A protein surface that mixes oily side chains with polar and acidic ones poses a chemical problem: a binder must cover the nonpolar parts without stranding polar groups away from water. The site here, formed by helices and nearby loops on a nucleotidyltransferase from the Parcubacteria group, is such a surface, and the binder is a nanobody. All structures and outcomes are computed predictions, and no affinity has been measured.

Target sequence: MGPDKNKDDTAYLRLMLDAFAKIRAFTEGMSYEDFSVDSKSQSAVIMQLEVVGELAKKVPDSIKISIDIPWKQMAGLRDVVAHDYFSIDLPTIWYTLKNNVPAAALRIKEYLE

Starting nanobody: QVQLQESGGGLVQPGGSLRLSCSASGSTSGIVIMGWYRQALGKQRELVANILEDGYAKYIDSVKGRFTISRDNAKNMVYLQMNSLKPEDTAVYFCNAKVFPPFSLRIDYDYWGQGTQVTVSS

This is the structural model for those sequences.
């Protein structure tokens, strides 16, 4: 077995999909207006985005080159949440949930098929 | 590197209507907020209305009920329908786009058009 070719090379990808599914569940049926005044949902979503950032750091580079998603920006999510929480813009979180998350999830699913 | 181009300004009588259009071109992915600002002679630029990709819109109080912002995401267009125009609405109107890199969670760039003059006078 070569390095990083064992069965768990894709485990981080599956965990990323789990985090994305939680984000969708947490915001199901919400409008932006609903989300903008719901601090519990905001915190839950932000926590899962931090989890995605941690997982993106752990995915092997050999897999990253096969999946066209913004790995560097995703890996940076943990640092933004940990160090710049107050400067996070709710509209960008909402856009991320509606556009970036589904697009990334689709690419990861395609790779795993 | 978003380029914004306004159109639809002009001279109109009080009580009249105008529709402003703004097209976005260039690197238009990641435009999170589009909007209209205005600047009257001798005053600071102020927000008029903005709109998120999903259609959630906000207005300043002085234009509520008279102005409607709308967005066509497929064409990268934003519109401002201005009804019941008053002399106080006279200003240069600027299109604005706020952009962030995917997953950055902070607005990174703020782009402006050249502006279009709206004059409400009898």
């Amino acid at each position: 077995m070569g390095p990083d070719k064992n069965k768990d090379d894709t485990a981080y990808l599956r965990l990323m999909l789990d985090a994305f599914a939680k984000i969708r569940a947490f915001t199901e049926g919400m409008s932006y207006e609903d989300f903008s005044v719901d601090s519990k949902s905001q915190s839950a979503v932000i926590m899962q985005l931090e989890v995605v950032g941690e997982l993106a750091k752990k995915v092997p580079d050999s897999i990253k080159i096969s999946i066209d998603i913004p790995w560097k920006q995703m890996a940076g999510l943990r640092d933004v949440v940990a160090h710049d929480y107050f400067s996070i813009d709710l509209p960008t979180i909402w856009y991320t949930l509606k556009n970036n998350v589904p697009a990334a999830a689709l690419r990861i699913k395609e790779y795993l098929e | 590197q978003v380029q914004l181009q306004e159109s639809g300004g002009g001279l109109v009588q009080p009580g009249g209507s105008l529709r402003l259009s703004c097209s976005a071109s260039g690197s238009t992915s990641g435009i999170v907020i589009m909007g209209w600002y205005r600047q009257a002679l001798g005053k600071q630029r102020e927000l008029v209305a903005n709109i998120l990709e999903d259609g959630y819109a906000k207005y300043i109080d002085s234009v509520k009920g008279r102005f409607t912002i709308s967005r066509d995401n497929a064409k990268n267009m934003v519109y401002l329908q201005m009804n019941s125009l008053k002399p106080e609405d006279t200003a240069v109107y600027f299109c604005n786009a706020k952009v962030f890199p995917p997953f950055s969670l902070r607005i990174d760039y703020d782009y402006w058009g050249q502006g279009t003059q709206v004059t409400v006078s009898s």

Numbering runs sequentially along each chain and follows no antibody scheme. Each step makes one or more swaps in the working design, the best nanobody so far, and is compared with it. Residues belong to the nanobody unless identified as the target's.

## Step 1: Phe100Asn and Arg106Phe

How does predicted affinity change with Phe100Asn and Arg106Phe, both in CDR3?

It rises, and both swaps enter the working design. Arg106 forms a salt bridge with the target's Asp84 and rests on its Ser87. Phe106 gives up the bridge but lies against both residues and reaches the target's Val80 and Ile88. Asn100 keeps the old ring's contact with target Thr92 while losing Tyr95. Added nonpolar burial at 106 may explain the gain, though neither swap is tested alone.

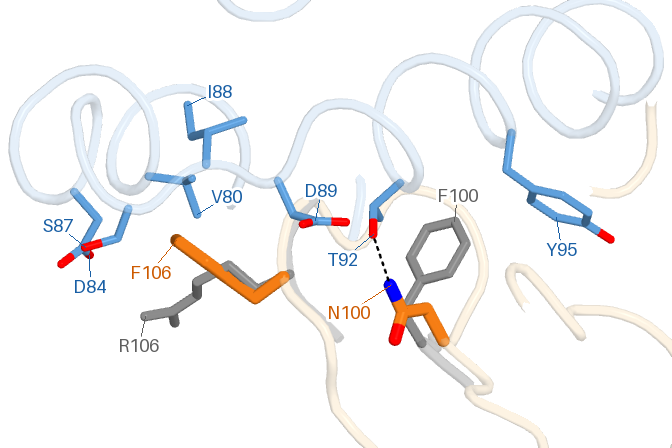
Arg106Phe and Phe100Asn near target Val80, Asp84, Ile88, Thr92 and Tyr95, with old side chains gray, new ones orange and target residues blue. Dashes in these pictures mark polar contacts in a single prediction; the discussion ignores those that don't recur across predictions.

## Step 2: Ser104Phe

True or false: Ser104Phe, in CDR3, is predicted to boost affinity.

False; predicted affinity drops sharply, and the swap is discarded. Ser104 only grazes the target's Gln73, Thr92 and Thr96, and with phenylalanine the model finds no reliable binding arrangement. Light contact need not mean spare room: the ring probably cannot fit without displacing the loop.

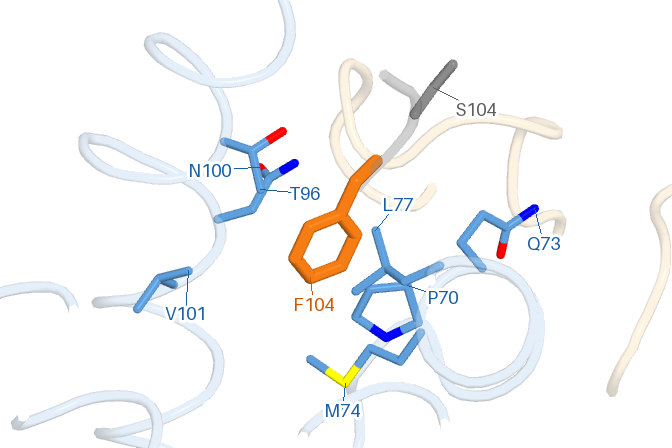
Ser104Phe with target Gln73, Met74, Leu77 and Thr96.

## Step 3: Asp54Pro

Is the CDR2 variant Asp54Pro predicted to bind more strongly?

No, it appears to bind more weakly and is set aside. Asp54 brushes the target's Tyr32 and Trp94, whereas Pro54 makes no lasting contact. Neighboring Glu53 leaves target Tyr95 and Asn99 to hydrogen-bond with Trp94 and the backbone of Tyr32. Proline restricts the backbone, so it plausibly reshapes the loop.

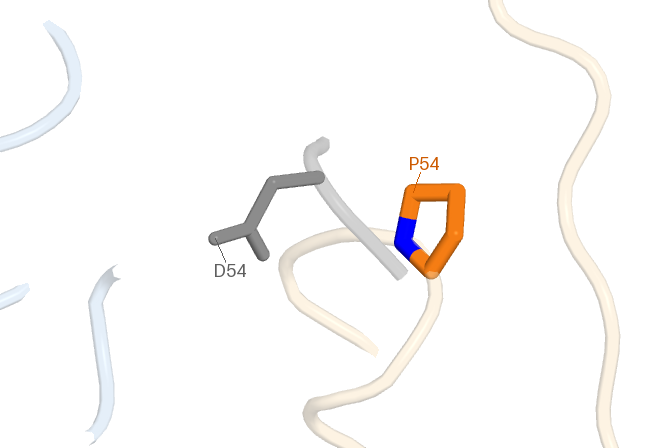
Asp54Pro, with the old binder laid onto the new pose and no target residue close enough to draw.

## Step 4: Gly30Tyr and Phe106Ser

Consider Gly30Tyr in CDR1 with Phe106Ser. Does the pair raise, lower or preserve predicted binding?

It lowers it, so neither swap stays. Gly30 makes a backbone hydrogen bond to the target's Tyr95, which Tyr30 merely skims. Ser106 is too small to replace the ring's packing on target Val80, Asp84, Ser87 and Ile88, and Leu105 loses target Ile93. Either swap could be responsible.

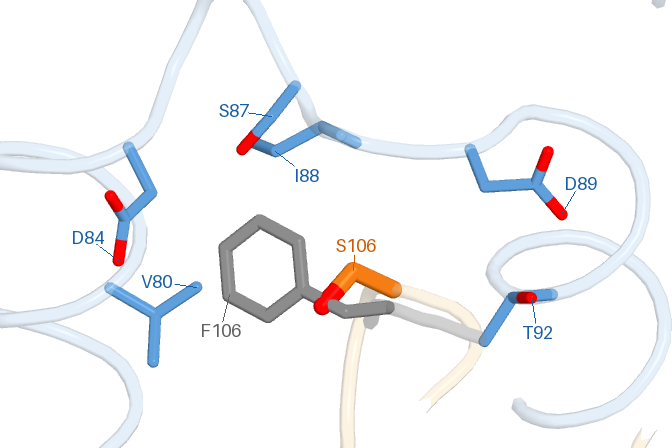
Phe106Ser with target Val80, Asp84, Ser87 and Ile88.

## Step 5: Asn100Gln and Phe106Leu

What happens to predicted affinity with Asn100Gln and Phe106Leu?

It rises, and both are carried forward. Asn100 packs only on the target's Thr92; glutamine, one carbon longer, also reaches Tyr95 and hydrogen-bonds to Thr96. Leu106 covers the same target residues as phenylalanine. Nearby, Phe103 gains target Leu77, while Leu105 gains target Thr96 but loses Val80 and a backbone bond to Asp89. Glutamine's reach is an attractive explanation, but the swaps cannot be separated.

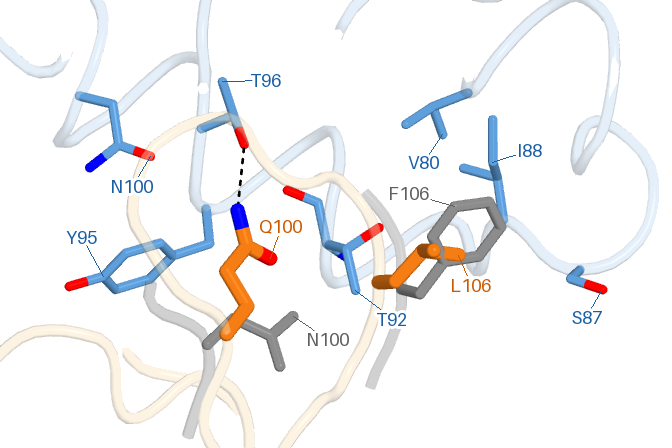
Phe106Leu and Asn100Gln with target Val80, Ile88, Thr92, Tyr95 and Thr96.

## Step 6: Tyr56Met and Leu105Gln

True or false: Tyr56Met in CDR2 with Leu105Gln in CDR3 should improve predicted affinity.

False; it falls steeply, and both are rejected. Tyr56 lies against the target's Tyr32 and Glu33, while Leu105 nestles among its Leu49, Leu77, Ile88, Ile93 and Thr96. The variant has no trustworthy modelled complex. Burying a polar amide in that oily pocket is probably costly, and losing the tyrosine ring may contribute.

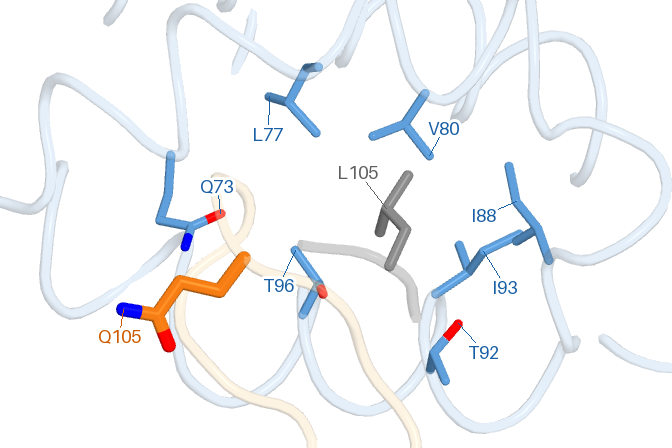
Leu105Gln, laid onto the earlier design's pose, with target Leu77, Ile88, Ile93 and Thr96.

## Step 7: Phe103Tyr

Is the Phe103Tyr variant expected to bind more strongly?

No, it is predicted to bind far more weakly and is dropped. Phe103, in CDR3, sits in a largely nonpolar pocket that includes the target's Phe20, Pro70, Met74, Leu77, Val101 and Ala104. With just a hydroxyl added, the model cannot place the nanobody reliably. The pocket likely lacks either room or a hydrogen-bonding partner for that group.

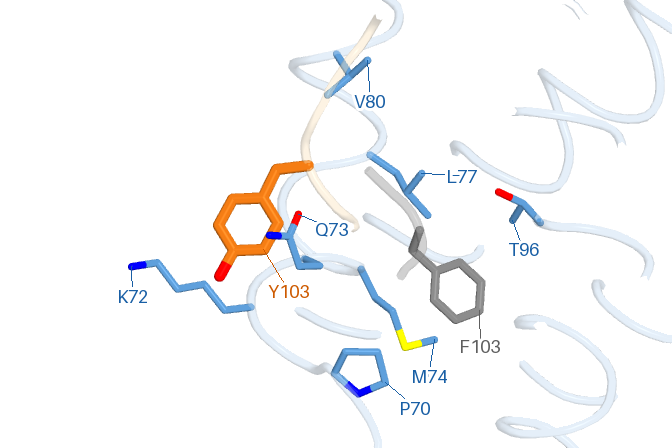
Phe103Tyr, laid onto the earlier design's pose, with target Pro70, Met74 and Leu77.

## Step 8: Glu53Ser and Leu106Arg

Consider Glu53Ser in CDR2 with Leu106Arg. Is predicted binding raised, lowered or preserved?

It is roughly preserved, and the working design stands. Ser53 loses glutamate's hydrogen bond to the target's Asn99. Arg106 trades leucine's packing for glancing contact with target Val80 and Thr92, without restoring the Asp84 salt bridge. Leu105 picks up target Val80, perhaps compensating. The lost contacts appear dispensable in this combination.

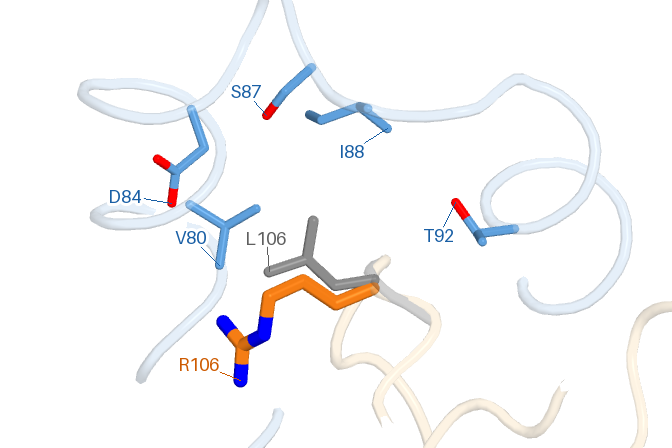
Leu106Arg with target Val80, Asp84, Ser87, Ile88 and Thr92.

## Step 9: Glu53Val and Ala57Pro

How do the CDR2 swaps Glu53Val and Ala57Pro affect predicted affinity?

It falls greatly, and neither is kept. Val53 exchanges the hydrogen bond to the target's Asn99 for packing on its Tyr95, and position 57 has no persistent target contact before or after. The contacts do not explain so large a loss, since the same bond disappears harmlessly in step 8. Proline may distort the backbone beside Tyr56, though valine cannot be excluded.

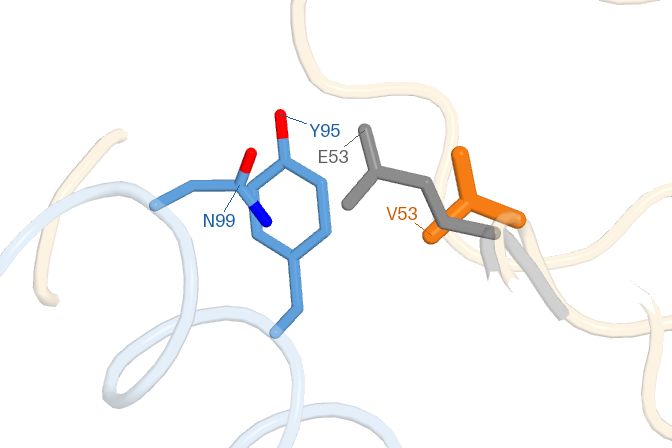
Glu53Val with target Tyr95 and Asn99.

## Step 10: Gln100Glu and Phe103Gln

True or false: Gln100Glu with Phe103Gln would lift predicted affinity.

False; it drops a long way, and the pair is discarded. No dependable complex emerges. Glutamate lacks the hydrogen-bond donor that Gln100 can offer the target's Thr96, and Gln103 replaces a buried ring with a smaller, polar group. Given step 7, position 103 is the likelier cause, but both may matter.

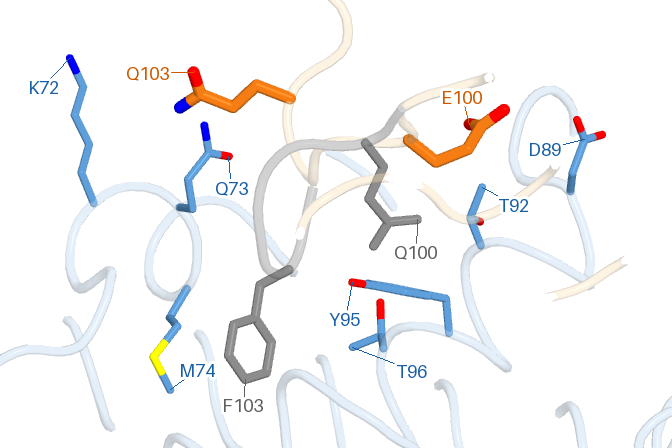
Phe103Gln and Gln100Glu, laid onto the earlier design's pose, with target Met74, Thr92, Tyr95 and Thr96.

## Step 11: Pro101Lys

Is the CDR3 variant Pro101Lys predicted to bind more strongly?

Yes, it appears to, and Lys101 joins the working design. Both proline and lysine only brush the target's Gln73. Elsewhere, Phe103 stops packing on target Gln73 and Leu106 on target Asp84, so the contacts do not account for the gain. Removing proline's backbone constraint may let the loop settle more comfortably.

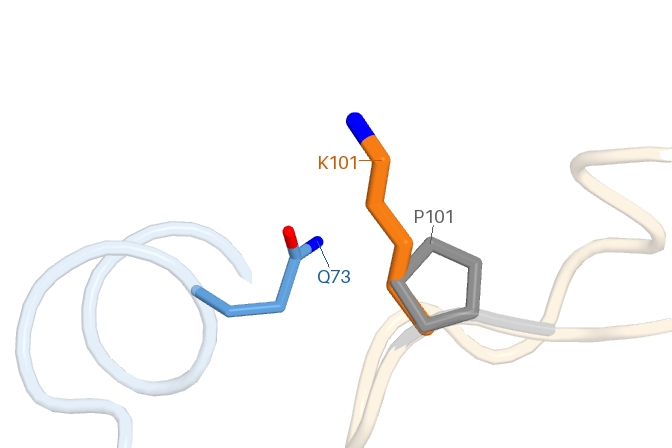
Pro101Lys with target Gln73.

## Step 12: Gly30Asp and Tyr56Arg

Consider Gly30Asp with Tyr56Arg. Do they raise, lower or preserve predicted binding?

They lower it substantially and are not retained. Gly30 bonds through its backbone to the target's Tyr95, and Tyr56 packs on its Tyr32 and Glu33; the variant has no convincing docked structure. Arginine might seem a good partner for target Glu33, but it cannot reproduce a tyrosine ring's packing. Which swap does the damage is unresolved.

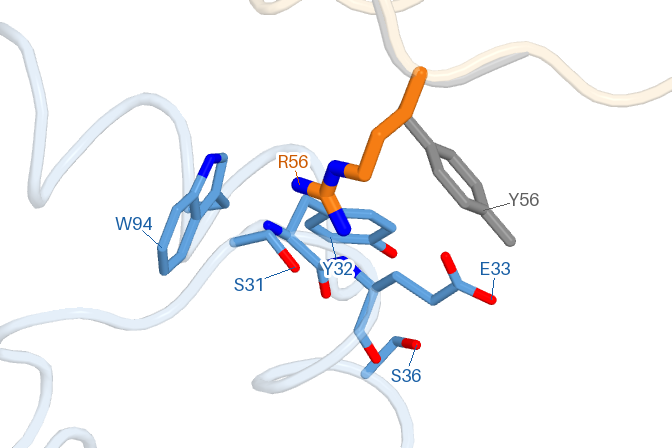
Tyr56Arg, laid onto the earlier design's pose, with target Tyr32, Glu33 and Trp94.

## Step 13: Phe103Tyr and Leu105Val

What is the predicted effect of Phe103Tyr together with Leu105Val?

Predicted affinity falls sharply, and both are rejected. These swaps alter the side chains in both nonpolar pockets, and the model cannot settle on a complex. Valine may be too short to reach the target's Leu49 and Ile93 as leucine does. However, Phe103Tyr alone causes a large loss in step 7, so this says little about valine.

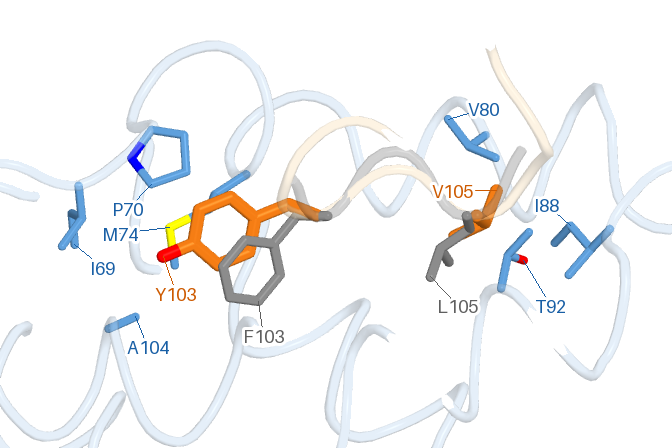
Leu105Val and Phe103Tyr, laid onto the earlier design's pose, with target Pro70, Met74, Ile88 and Ala104.

## Step 14: Leu52Pro and Asp54Glu

True or false: Leu52Pro with Asp54Glu, both in CDR2, should boost predicted affinity.

False; it goes far down, leaving the working design unchanged. Glu54 packs on and hydrogen-bonds to the target's Trp94, which Asp54 only grazes. But Pro52 keeps only target Pro91 of leucine's contacts, and both it and Tyr56 lose target Tyr32. Uncovering that ring, or distorting the backbone, probably outweighs the new bond.

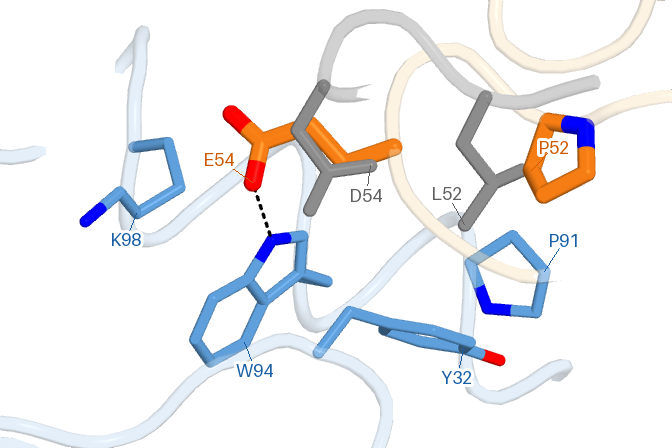
Asp54Glu and Leu52Pro with target Tyr32, Pro91 and Trp94.

## Step 15: Leu52Lys and Leu105Phe

Is the variant with Leu52Lys and Leu105Phe predicted to bind more strongly?

No, it appears to bind much more weakly and is set aside. The model yields no credible placement. Lysine brings a charge to where Leu52 covers the target's Tyr32 and Pro91, while phenylalanine may overfill the pocket around target Leu77 and Ile93. Either could be enough.

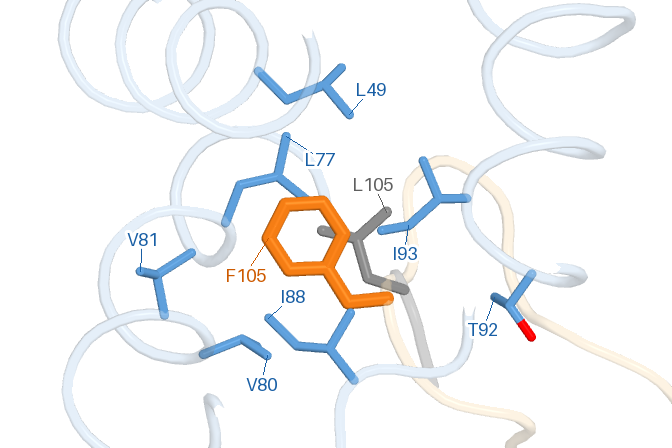
Leu105Phe with target Leu49, Leu77, Ile88 and Ile93.

## Step 16: Lys101Leu

Consider Lys101Leu. Does it raise, lower or preserve predicted binding?

It roughly preserves it, and lysine stays. The faint contact between Lys101 and the target's Gln73 disappears, with nothing in its place. Because an uncharged side chain does about as well, the gain in step 11 more likely reflects losing proline than adding a charge.

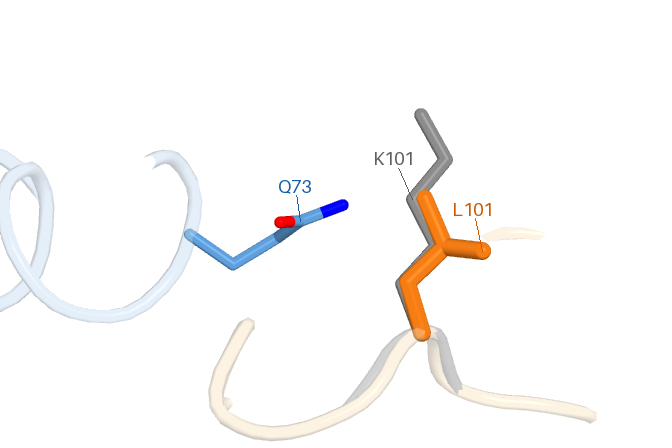
Lys101Leu with target Gln73.

## Step 17: Gly30Asp and Pro102Gly

How does predicted affinity respond to Gly30Asp and the CDR3 swap Pro102Gly?

It falls heavily, and neither is adopted. Asp30 keeps the backbone bond to the target's Tyr95 and adds packing and further hydrogen bonding there. Gly102 loses proline's packing on target Pro70, and Leu105 loses target Leu49, Thr96 and its backbone bond to Thr92, despite new contacts elsewhere in the loop. Glycine may loosen CDR3, though Asp30 also appears in the large loss of step 12.

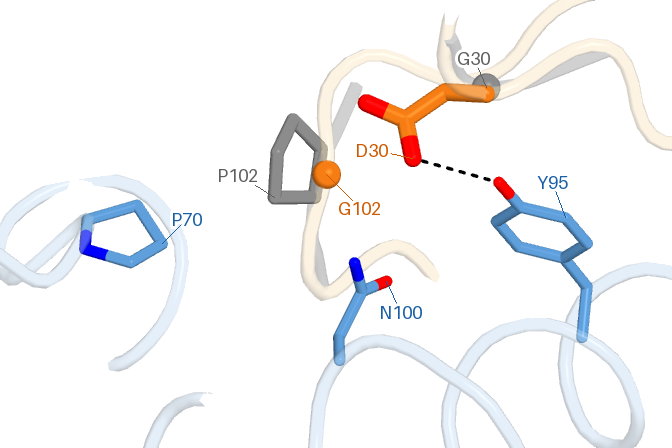
Gly30Asp and Pro102Gly with target Pro70, Tyr95 and Asn100.

## Step 18: Leu106Arg and Asp110Ser

True or false: Leu106Arg with Asp110Ser, both in CDR3, would increase predicted affinity.

False; it stays about level, and the swaps are not kept. Arg106 abandons leucine's packing on the target's Val80, Ser87 and Ile88 and only skims its Thr92. Position 110 has no stable target contact with either side chain. As in step 8, packing at 106 seems optional, so it may not explain the gain in step 1.

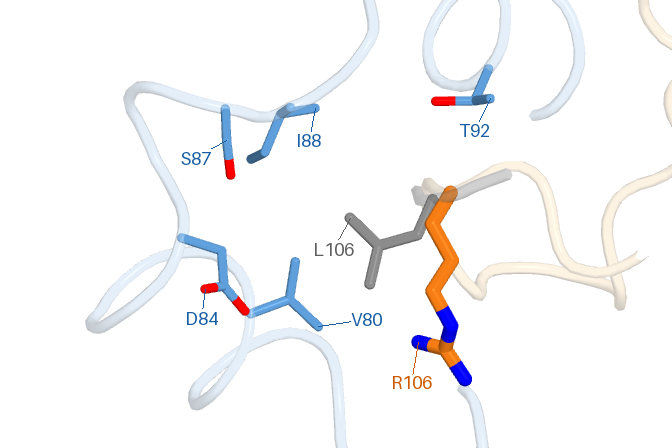
Leu106Arg with target Val80, Ser87, Ile88 and Thr92.

## What the target wants

The best design overall comes from step 11 and differs from the start by Phe100Gln, Pro101Lys and Arg106Leu. It is predicted to bind far better, with a confidently modelled interface.

Final nanobody: QVQLQESGGGLVQPGGSLRLSCSASGSTSGIVIMGWYRQALGKQRELVANILEDGYAKYIDSVKGRFTISRDNAKNMVYLQMNSLKPEDTAVYFCNAKVQKPFSLLIDYDYWGQGTQVTVSS

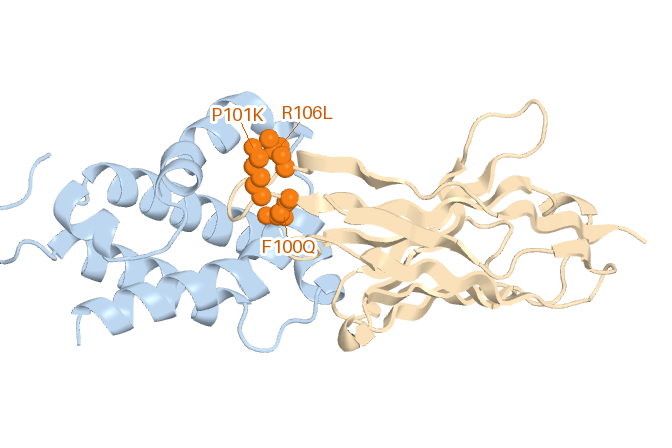
The final complex, with the target pale blue, the binder pale orange and side chains that differ from the start as orange spheres.

The predictions favor a CDR3 that fills the target's nonpolar pockets closely: Phe103 among target Phe20, Met74, Leu77 and Val101, and Leu105 among target Leu49, Ile88 and Ile93. Even an added hydroxyl at 103 is disfavored; the case for Leu105 rests on paired swaps. Between them, small Ser104 is preferred to a bulky ring.

Around this core, the models favor Gln100 reaching target Tyr95 and Thr96, Pro102 against target Pro70, Leu52 and Tyr56 covering target Tyr32, and Gly30 bonding to target Tyr95, although none is tested alone. Position 101 does well with lysine or leucine in place of proline, and 106 accepts leucine or arginine without needing a salt bridge. The predictions argue against new prolines in CDR2, polar groups in the pockets, and extra hydrogen bonds gained at the expense of core packing.